The target is designated Insulin Chain A, Insulin Chain, HORMONE.18A, and the sequence used here may be a single domain of it.

Target sequence: MTREEVHKLAEAYFVRIGDGHENGVHRPDRKQPDMERVDRDLRRMINRENKNGGCIICGDTGYYRPIPSDPIDTLEYKTYRKMEDSRVHDIIIKNHMMDMAFENRRREAGYAAQIRDKREAAGAERVPEGGAEFPAGAQLRQ

Starting minibinder, 63 residues: MSPEFRMLFRIMRRVIIRLMGGLENYDLRGVRTVDDLLDFVVENFSAENRRAFKRLVREALRQ

The two are predicted to dock like this:
């Protein structure tokens, strides 16, 4: 399928998305390469609406706009949000762990540089050490 | 709470207790709204039990 055909078909799916789980639109079959592209464009349209005051989820019946007074729709929305919140939490944890690893690598590199500088200073014998000149570190600004 | 919401609450609470195997689960003692019952289902039910909850509630509401 051409790019224009994929987009046009995604729009055809999108305009059918209704209110309530009884008016859901089943996802395009992602096992087919062309239909995977259609679903990707469809999800972009959905995400755009969700960022602009809309609320479209994927439940047992496909994509629909949940009706807040319907307990089935509300349950499916709450389930979606729990799963989304869990993914956000996992990303936050991963990013925190990556920051810690990066900072540890930075400290190790700084420590290696400090060891090298001390060896060179001991060979020169005249390099002052002390409060006048330190690399950026715990003693400065502190 | 409206009479309609009171009926919905009672139906949903009964279905939850049935799926949990009885009335002795004290985790529902202070739960007083439909929204709180749905939160309980989300937090405590497997996917299988959530599907059963949806089916039984839908069926009860048709009668």

The site centers on a helical stretch of the target running from Pro71 to Met83, with loop residues such as Asp60 alongside. Target Pro71, Ile72 and Leu75 offer a nonpolar surface, while Asp60, Glu76, Lys78 and Lys82 supply charges of both signs.

All three helices of the starting binder reach this site. In helix 1, Leu8 rests against target Pro71. In helix 2, Leu38, Val41 and Val42 together cover target Thr74, Leu75, Lys78 and Lys82. Asp35 and Asp39 of the same helix form salt bridges with target Lys78, and Glu43 forms one with target Lys82. In helix 3, Phe53 meets target Leu75, while Lys54 lies across target Ile72 and Leu75 and pairs with target Asp60 and Glu76.

All structures and outcomes described here come from computation, and none has been measured in an experiment.

## Candidate 1: R29D

R29D leaves predicted affinity about where it is in the starting design, which remains the running best. Binder position 29 lies in a loop, and neither arginine nor aspartate keeps a steady contact with the target. That separation probably explains why even a charge reversal is tolerated.

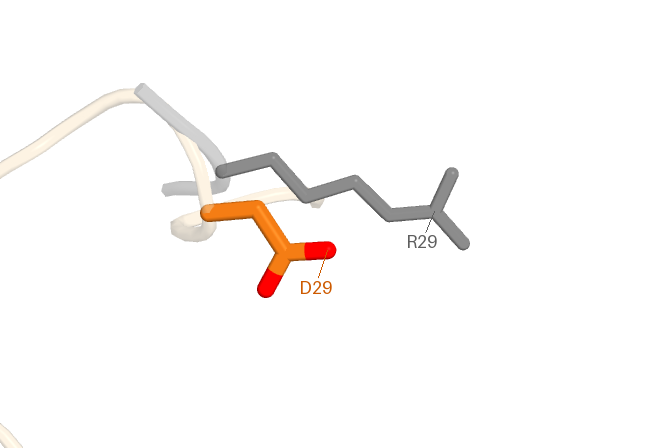
R29D is shown with the old side chain in gray and the new one in orange; target residues, blue in these close-ups, are too distant to appear here. Each close-up shows one of several predicted models, with close polar atoms joined by dashes; the text counts only contacts that most of the models share.

## Candidate 2: D27N

D27N is predicted to be harmless, but it brings no gain and is not kept. The mutation removes a negative charge from a binder loop while preserving the size of the side chain. Neither Asp27 nor Asn27 engages the target consistently.

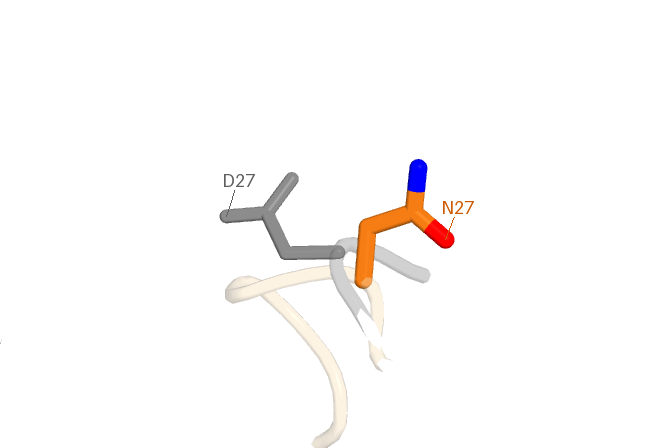
D27N in close-up, with no target residue near enough to draw.

## Candidate 3: R58F

R58F is computed to be unfavorable and is set aside. Arg58, in binder helix 3, only brushes target His21 and Ile72, yet with phenylalanine the binder can no longer be placed on the target with confidence. Such light contacts do not fully explain the loss. A flexible, charged side chain may suit this edge of the site better than a rigid aromatic ring.

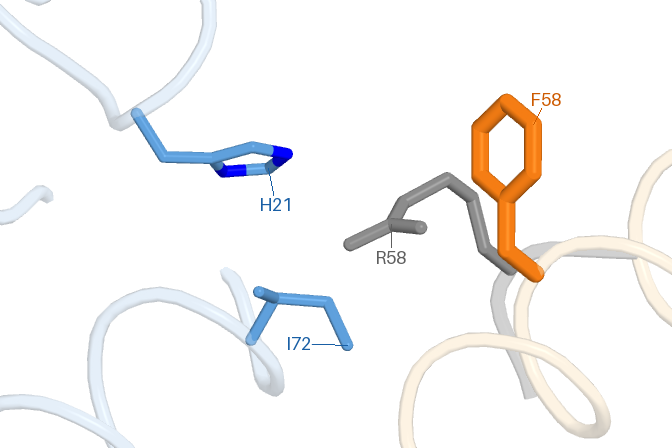
R58F beside target His21 and Ile72.

## Candidate 4: R50N

With R50N, the candidate ranks about level with the running best, so arginine stays. Arg50 in binder helix 3 grazes target Leu75 and Thr79, and the shorter, neutral asparagine does the same. This marginal contact appears to need neither the reach nor the charge of arginine.

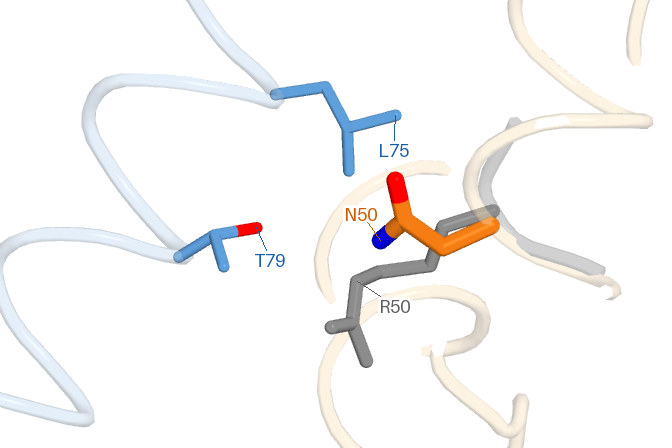
R50N with target Leu75 and Thr79.

## Candidate 5: F53I

Predicted affinity falls with F53I, and the mutation is dropped. In the running best, the ring of Phe53 in binder helix 3 lies against target Leu75. The isoleucine variant has no reliably modelled binding arrangement. Since both side chains are nonpolar, hydrophobic character alone seems insufficient to make a good replacement.

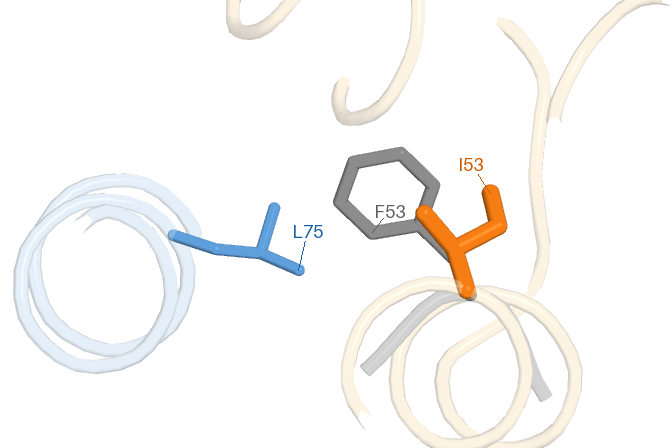
F53I near target Leu75, with the variant superimposed on the earlier design's pose.

## Candidate 6: F53V

F53V is computed to be neutral and is not adopted. Valine at this helix 3 position retains only a glancing contact with target Leu75, where phenylalanine makes a fuller one. An aromatic ring is therefore not strictly required in the predictions. The contacts do not explain why valine is tolerated when the closely related isoleucine is not.

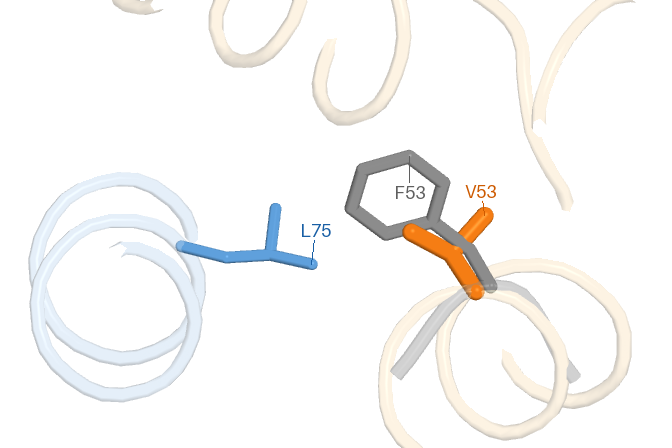
F53V next to target Leu75.

## Candidate 7: E43W

E43W has no appreciable effect on predicted affinity, and the running best is unchanged. Glu43 in binder helix 2 forms a salt bridge with target Lys82, whereas tryptophan lies against that lysine. An indole ring can associate with both the hydrocarbon stem and the charged tip of lysine, so one kind of interaction may be compensating for the other.

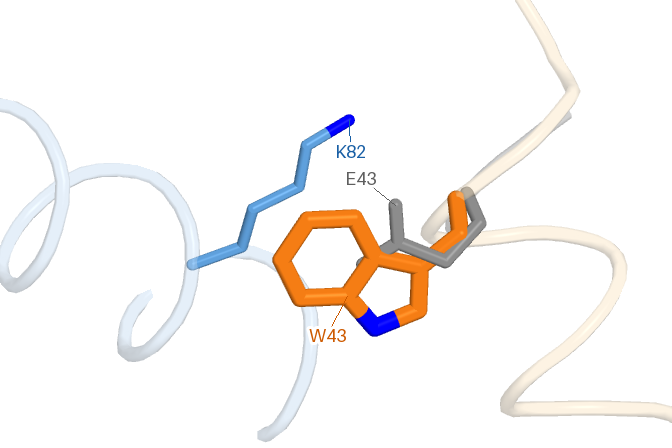
E43W alongside target Lys82.

## Candidate 8: F9Y

F9Y is expected neither to enhance nor to reduce affinity, and it is not carried forward. The mutation adds a hydroxyl group to an aromatic ring in binder helix 1. Neither ring makes a lasting contact with the target, so the hydroxyl has no evident partner across the interface.

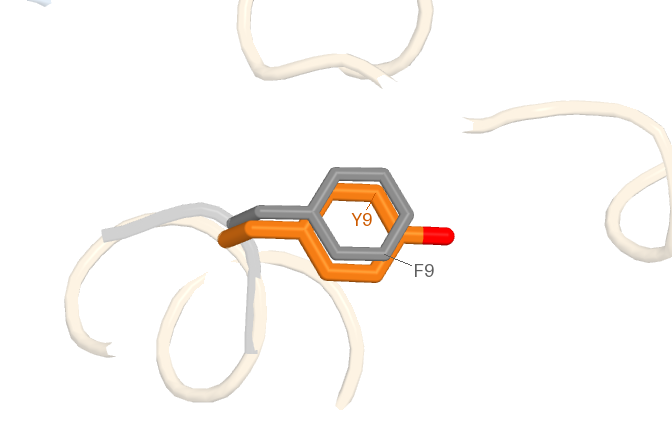
F9Y, with no target residue within drawing distance.

## Candidate 9: D35E

The D35E candidate ranks about the same as the running best, which keeps its aspartate. At this position in binder helix 2, both acids form a salt bridge with target Lys78. The flexibility of lysine and glutamate plausibly lets the pair absorb the extra methylene group.

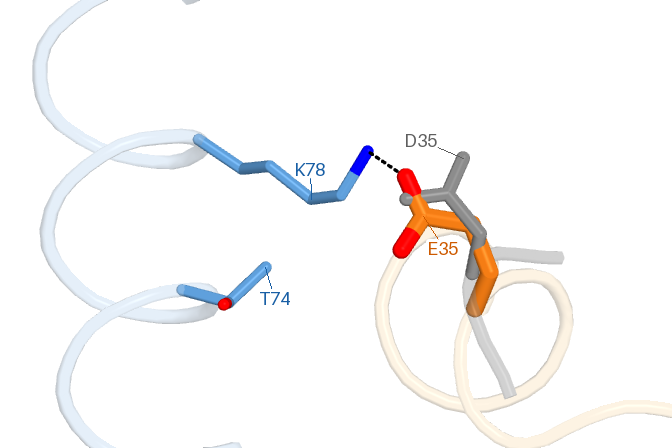
D35E with target Thr74 and Lys78.

## Candidate 10: V15I

Predicted affinity rises with V15I, and this candidate becomes the running best. Position 15 lies in binder helix 1 and has no persistent target contact before or after the mutation, so direct contacts do not account for the gain. The larger isoleucine may fill space between the binder's helices and steady the binding face, although this is only an inference.

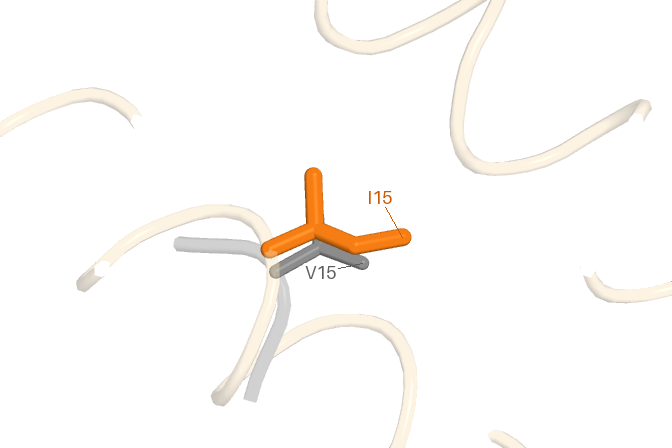
V15I in close-up, with no target residue close enough to include.

## Candidate 11: V42T

V42T, made on the design that now carries Ile15, is predicted to be very harmful and is rejected. Val42 in binder helix 2 nestles against target Lys78, Thr79 and Lys82. With threonine, the binder's placement becomes uncertain.

Threonine has nearly the shape of valine but carries a hydroxyl in place of one methyl group. The likely problem is thus polarity: a hydroxyl pressed against the hydrocarbon stems of the target lysines would give up water and might find no hydrogen bond in return.

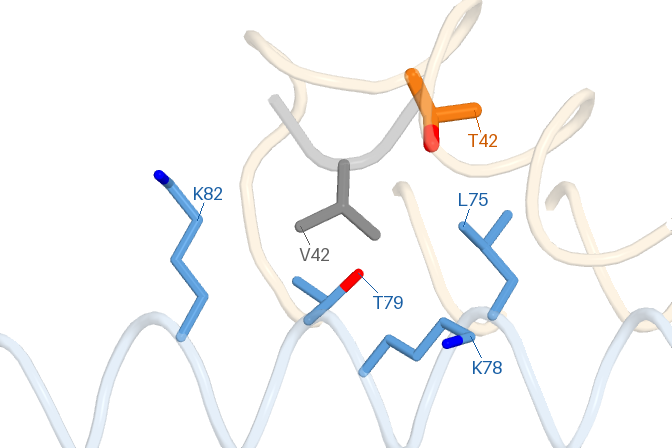
V42T among target Leu75, Lys78, Thr79 and Lys82, with the variant overlaid on the earlier design's pose.

## Candidate 12: D27N

D27N, now in the Ile15 background, again leaves predicted affinity essentially unchanged and is not retained. This binder loop residue still has no regular contact with the target as either the acid or the amide, and its charge appears to matter little.

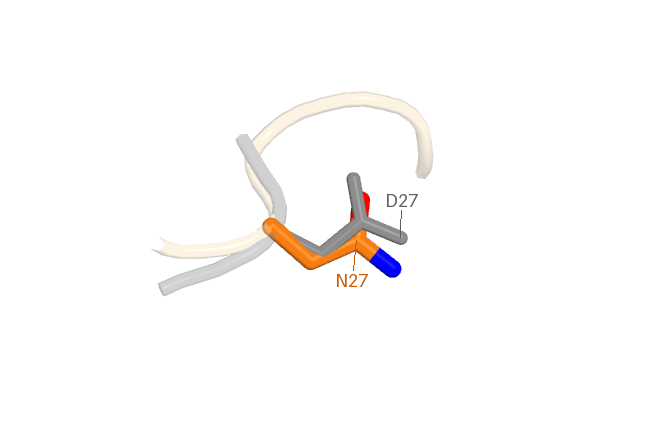
D27N, with no target residue in range to be drawn.

## Candidate 13: D39I

D39I is expected to reduce affinity sharply, so aspartate stays. Asp39 in binder helix 2 both lies against target Lys78 and forms a salt bridge with it. Isoleucine cannot make that charge pair, and the variant yields no dependable model of the complex.

Loss of the salt bridge is a plausible cause, although the bulky, branched replacement may also fit poorly. Binder Asp35, the other partner of target Lys78, is still present and apparently cannot compensate.

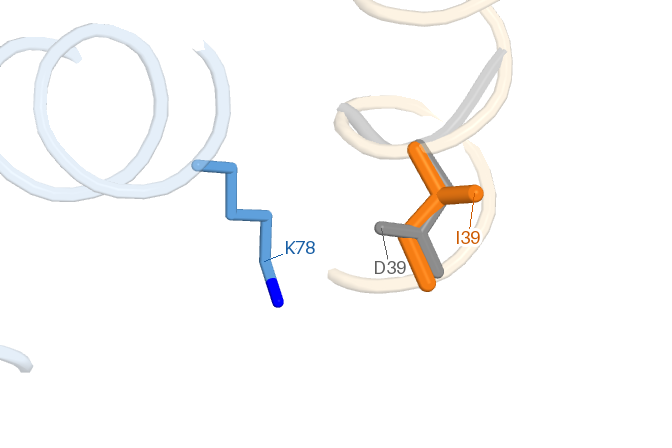
D39I beside target Lys78.

## Candidate 14: M12E

M12E ranks lower than the running best and is discarded. Met12 in binder helix 1 makes a faint contact with target Pro71, which glutamate does not sustain. Binder Val57 and Leu61 in helix 3 now settle against that proline, but these added contacts do not translate into a better result. A charge may be poorly accommodated so near the nonpolar part of the site, or it may disturb how the binder's helices fit together.

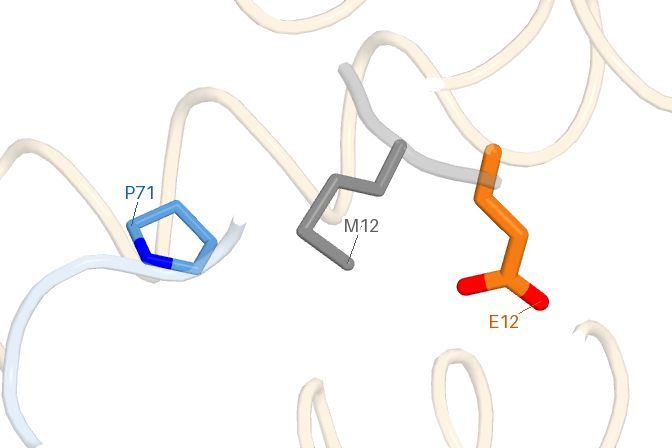
M12E near target Pro71.

## Candidate 15: E43D

Predicted affinity holds steady with E43D, and the mutation is not taken up. Shortening this acid in binder helix 2 reduces the salt bridge with target Lys82 to a slight contact. Together with E43W, the result suggests that this particular bridge contributes little. A salt bridge seen in a model is not necessarily one on which the interface depends.

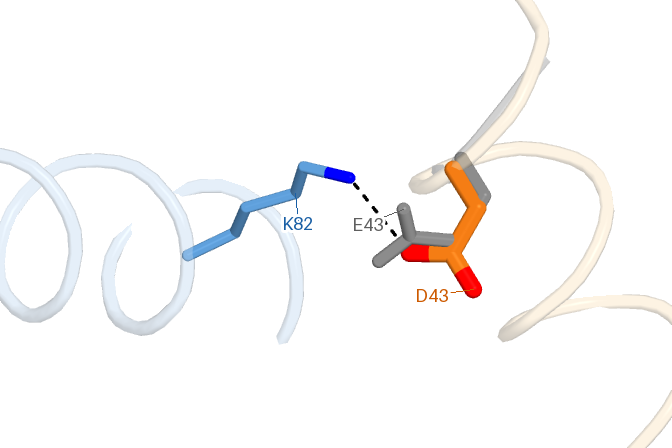
E43D with target Lys82.

## Candidate 16: F53M

F53M is computed to be unfavorable, and phenylalanine remains in binder helix 3. Methionine loses the contact with target Leu75 and finds no other stable partner on the target. In helix 2, binder Asp39 also loses its close packing against target Lys78, which suggests that the effect spreads beyond the mutated position.

With valine tolerated and both isoleucine and methionine disfavored, position 53 follows no simple rule of size or hydrophobicity. The detailed fit of each side chain may matter more.

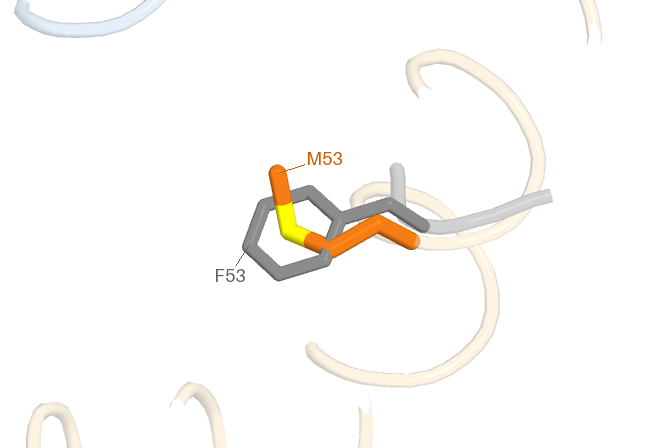
F53M, with the old binder superimposed on the new pose and no target residue near enough to show.

## Candidate 17: L61Q

L61Q is expected to enhance affinity greatly, and it joins V15I in a new running best. Leu61, near the end of binder helix 3, lightly touches target Pro71. Glutamine makes similarly light contact with both Pro71 and Ile72.

So small a change in contacts does not explain so large a gain. Glutamine is compatible with helices and is more readily solvated than leucine, so it may be better suited to a partly exposed position at the rim of the interface.

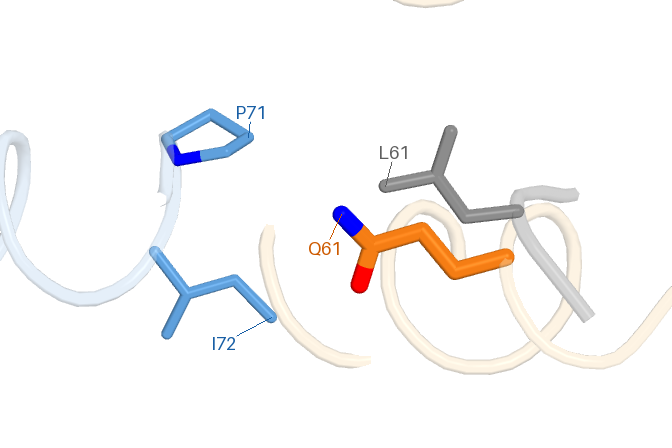
L61Q next to target Pro71 and Ile72.

## Candidate 18: F9Y

Added to the design carrying Ile15 and Gln61, F9Y is predicted to be harmless but no more helpful than before, and it is left out. Position 9 in binder helix 1 again lacks a sustained target contact with either side chain, consistent with the indifference to the added hydroxyl.

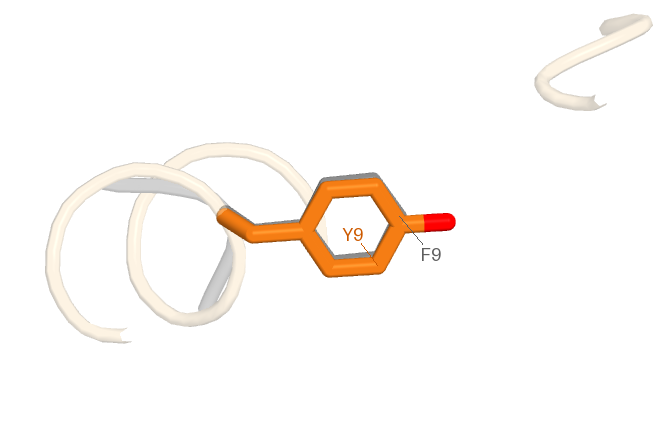
F9Y in close-up, with the target too far away to be drawn.

## Candidate 19: E4L

E4L is computed to make little difference, and the running best stands. Glu4, near the start of binder helix 1, rests against target Pro71, whereas leucine only skims target Ser69 and Pro71. Exchanging an acid for a nonpolar side chain thus brings no closer contact, and this peripheral position seems to accept either.

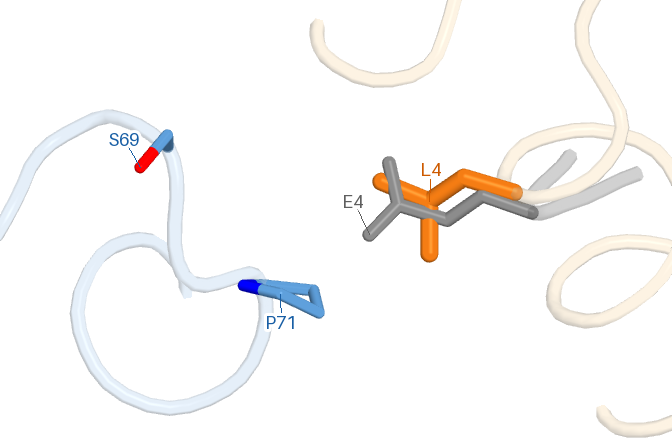
E4L with target Ser69 and Pro71.

## The final design

The best design overall carries V15I and L61Q, and it ranks far higher than the starting design.

Final sequence: MSPEFRMLFRIMRRIIIRLMGGLENYDLRGVRTVDDLLDFVVENFSAENRRAFKRLVREAQRQ

Its interface is predicted with confidence. In binder helix 1, Glu4 and Leu8 contact target Pro71. In helix 2, Leu38 meets target Pro71, Thr74 and Lys78, and Val41 meets target Leu75. Binder Val42 sits against target Lys78, Thr79 and Lys82, with a backbone hydrogen bond to the last of these. The salt bridges of the starting design are all present. In helix 3, Phe53 contacts target Leu75, Lys54 lies along target Ile72, Leu75 and Glu76, and Val57 and Arg58 close against target Ile72.

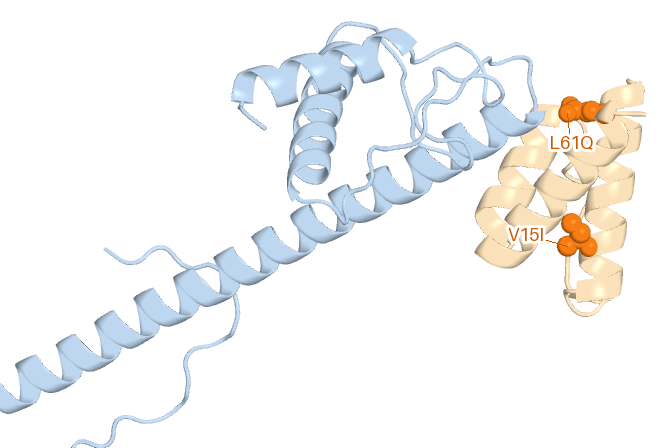
The whole final complex, with the target in pale blue, the binder in pale orange and the side chains changed by V15I and L61Q as orange spheres.

## What this target wants from a binder

The predictions favor a binder that covers target Pro71, Ile72 and Leu75 with nonpolar surface and meets the neighboring charges with opposite ones. The strongest preferences appear in binder helix 2. They are a small nonpolar side chain at position 42, against target Lys78, Thr79 and Lys82, and an acid at position 39, facing target Lys78. Each preference rests on a single replacement, but threonine at 42 and isoleucine at 39 both cause large predicted losses.

In binder helix 3, the predictions support keeping phenylalanine at position 53 against target Leu75, with valine tolerated and isoleucine and methionine best avoided. They favor arginine over phenylalanine at 58 and, strongly, glutamine over leucine at 61. In helix 1, they favor methionine over glutamate at 12 and isoleucine over valine at 15. Both gains arise outside the main contacts, so the rim and positions away from the target also deserve attention.

Binder Leu8, Leu38, Val41 and Val57 supply nonpolar contacts, and binder Lys54 pairs with target Asp60 and Glu76, but their importance is inferred from the modelled structure alone. Binder positions 4, 9, 27, 29, 35, 43 and 50 accept the replacements tried without predicted benefit. The changes the predictions argue against most firmly are adding polarity at binder position 42 and giving up the acid at position 39 for a hydrophobic side chain.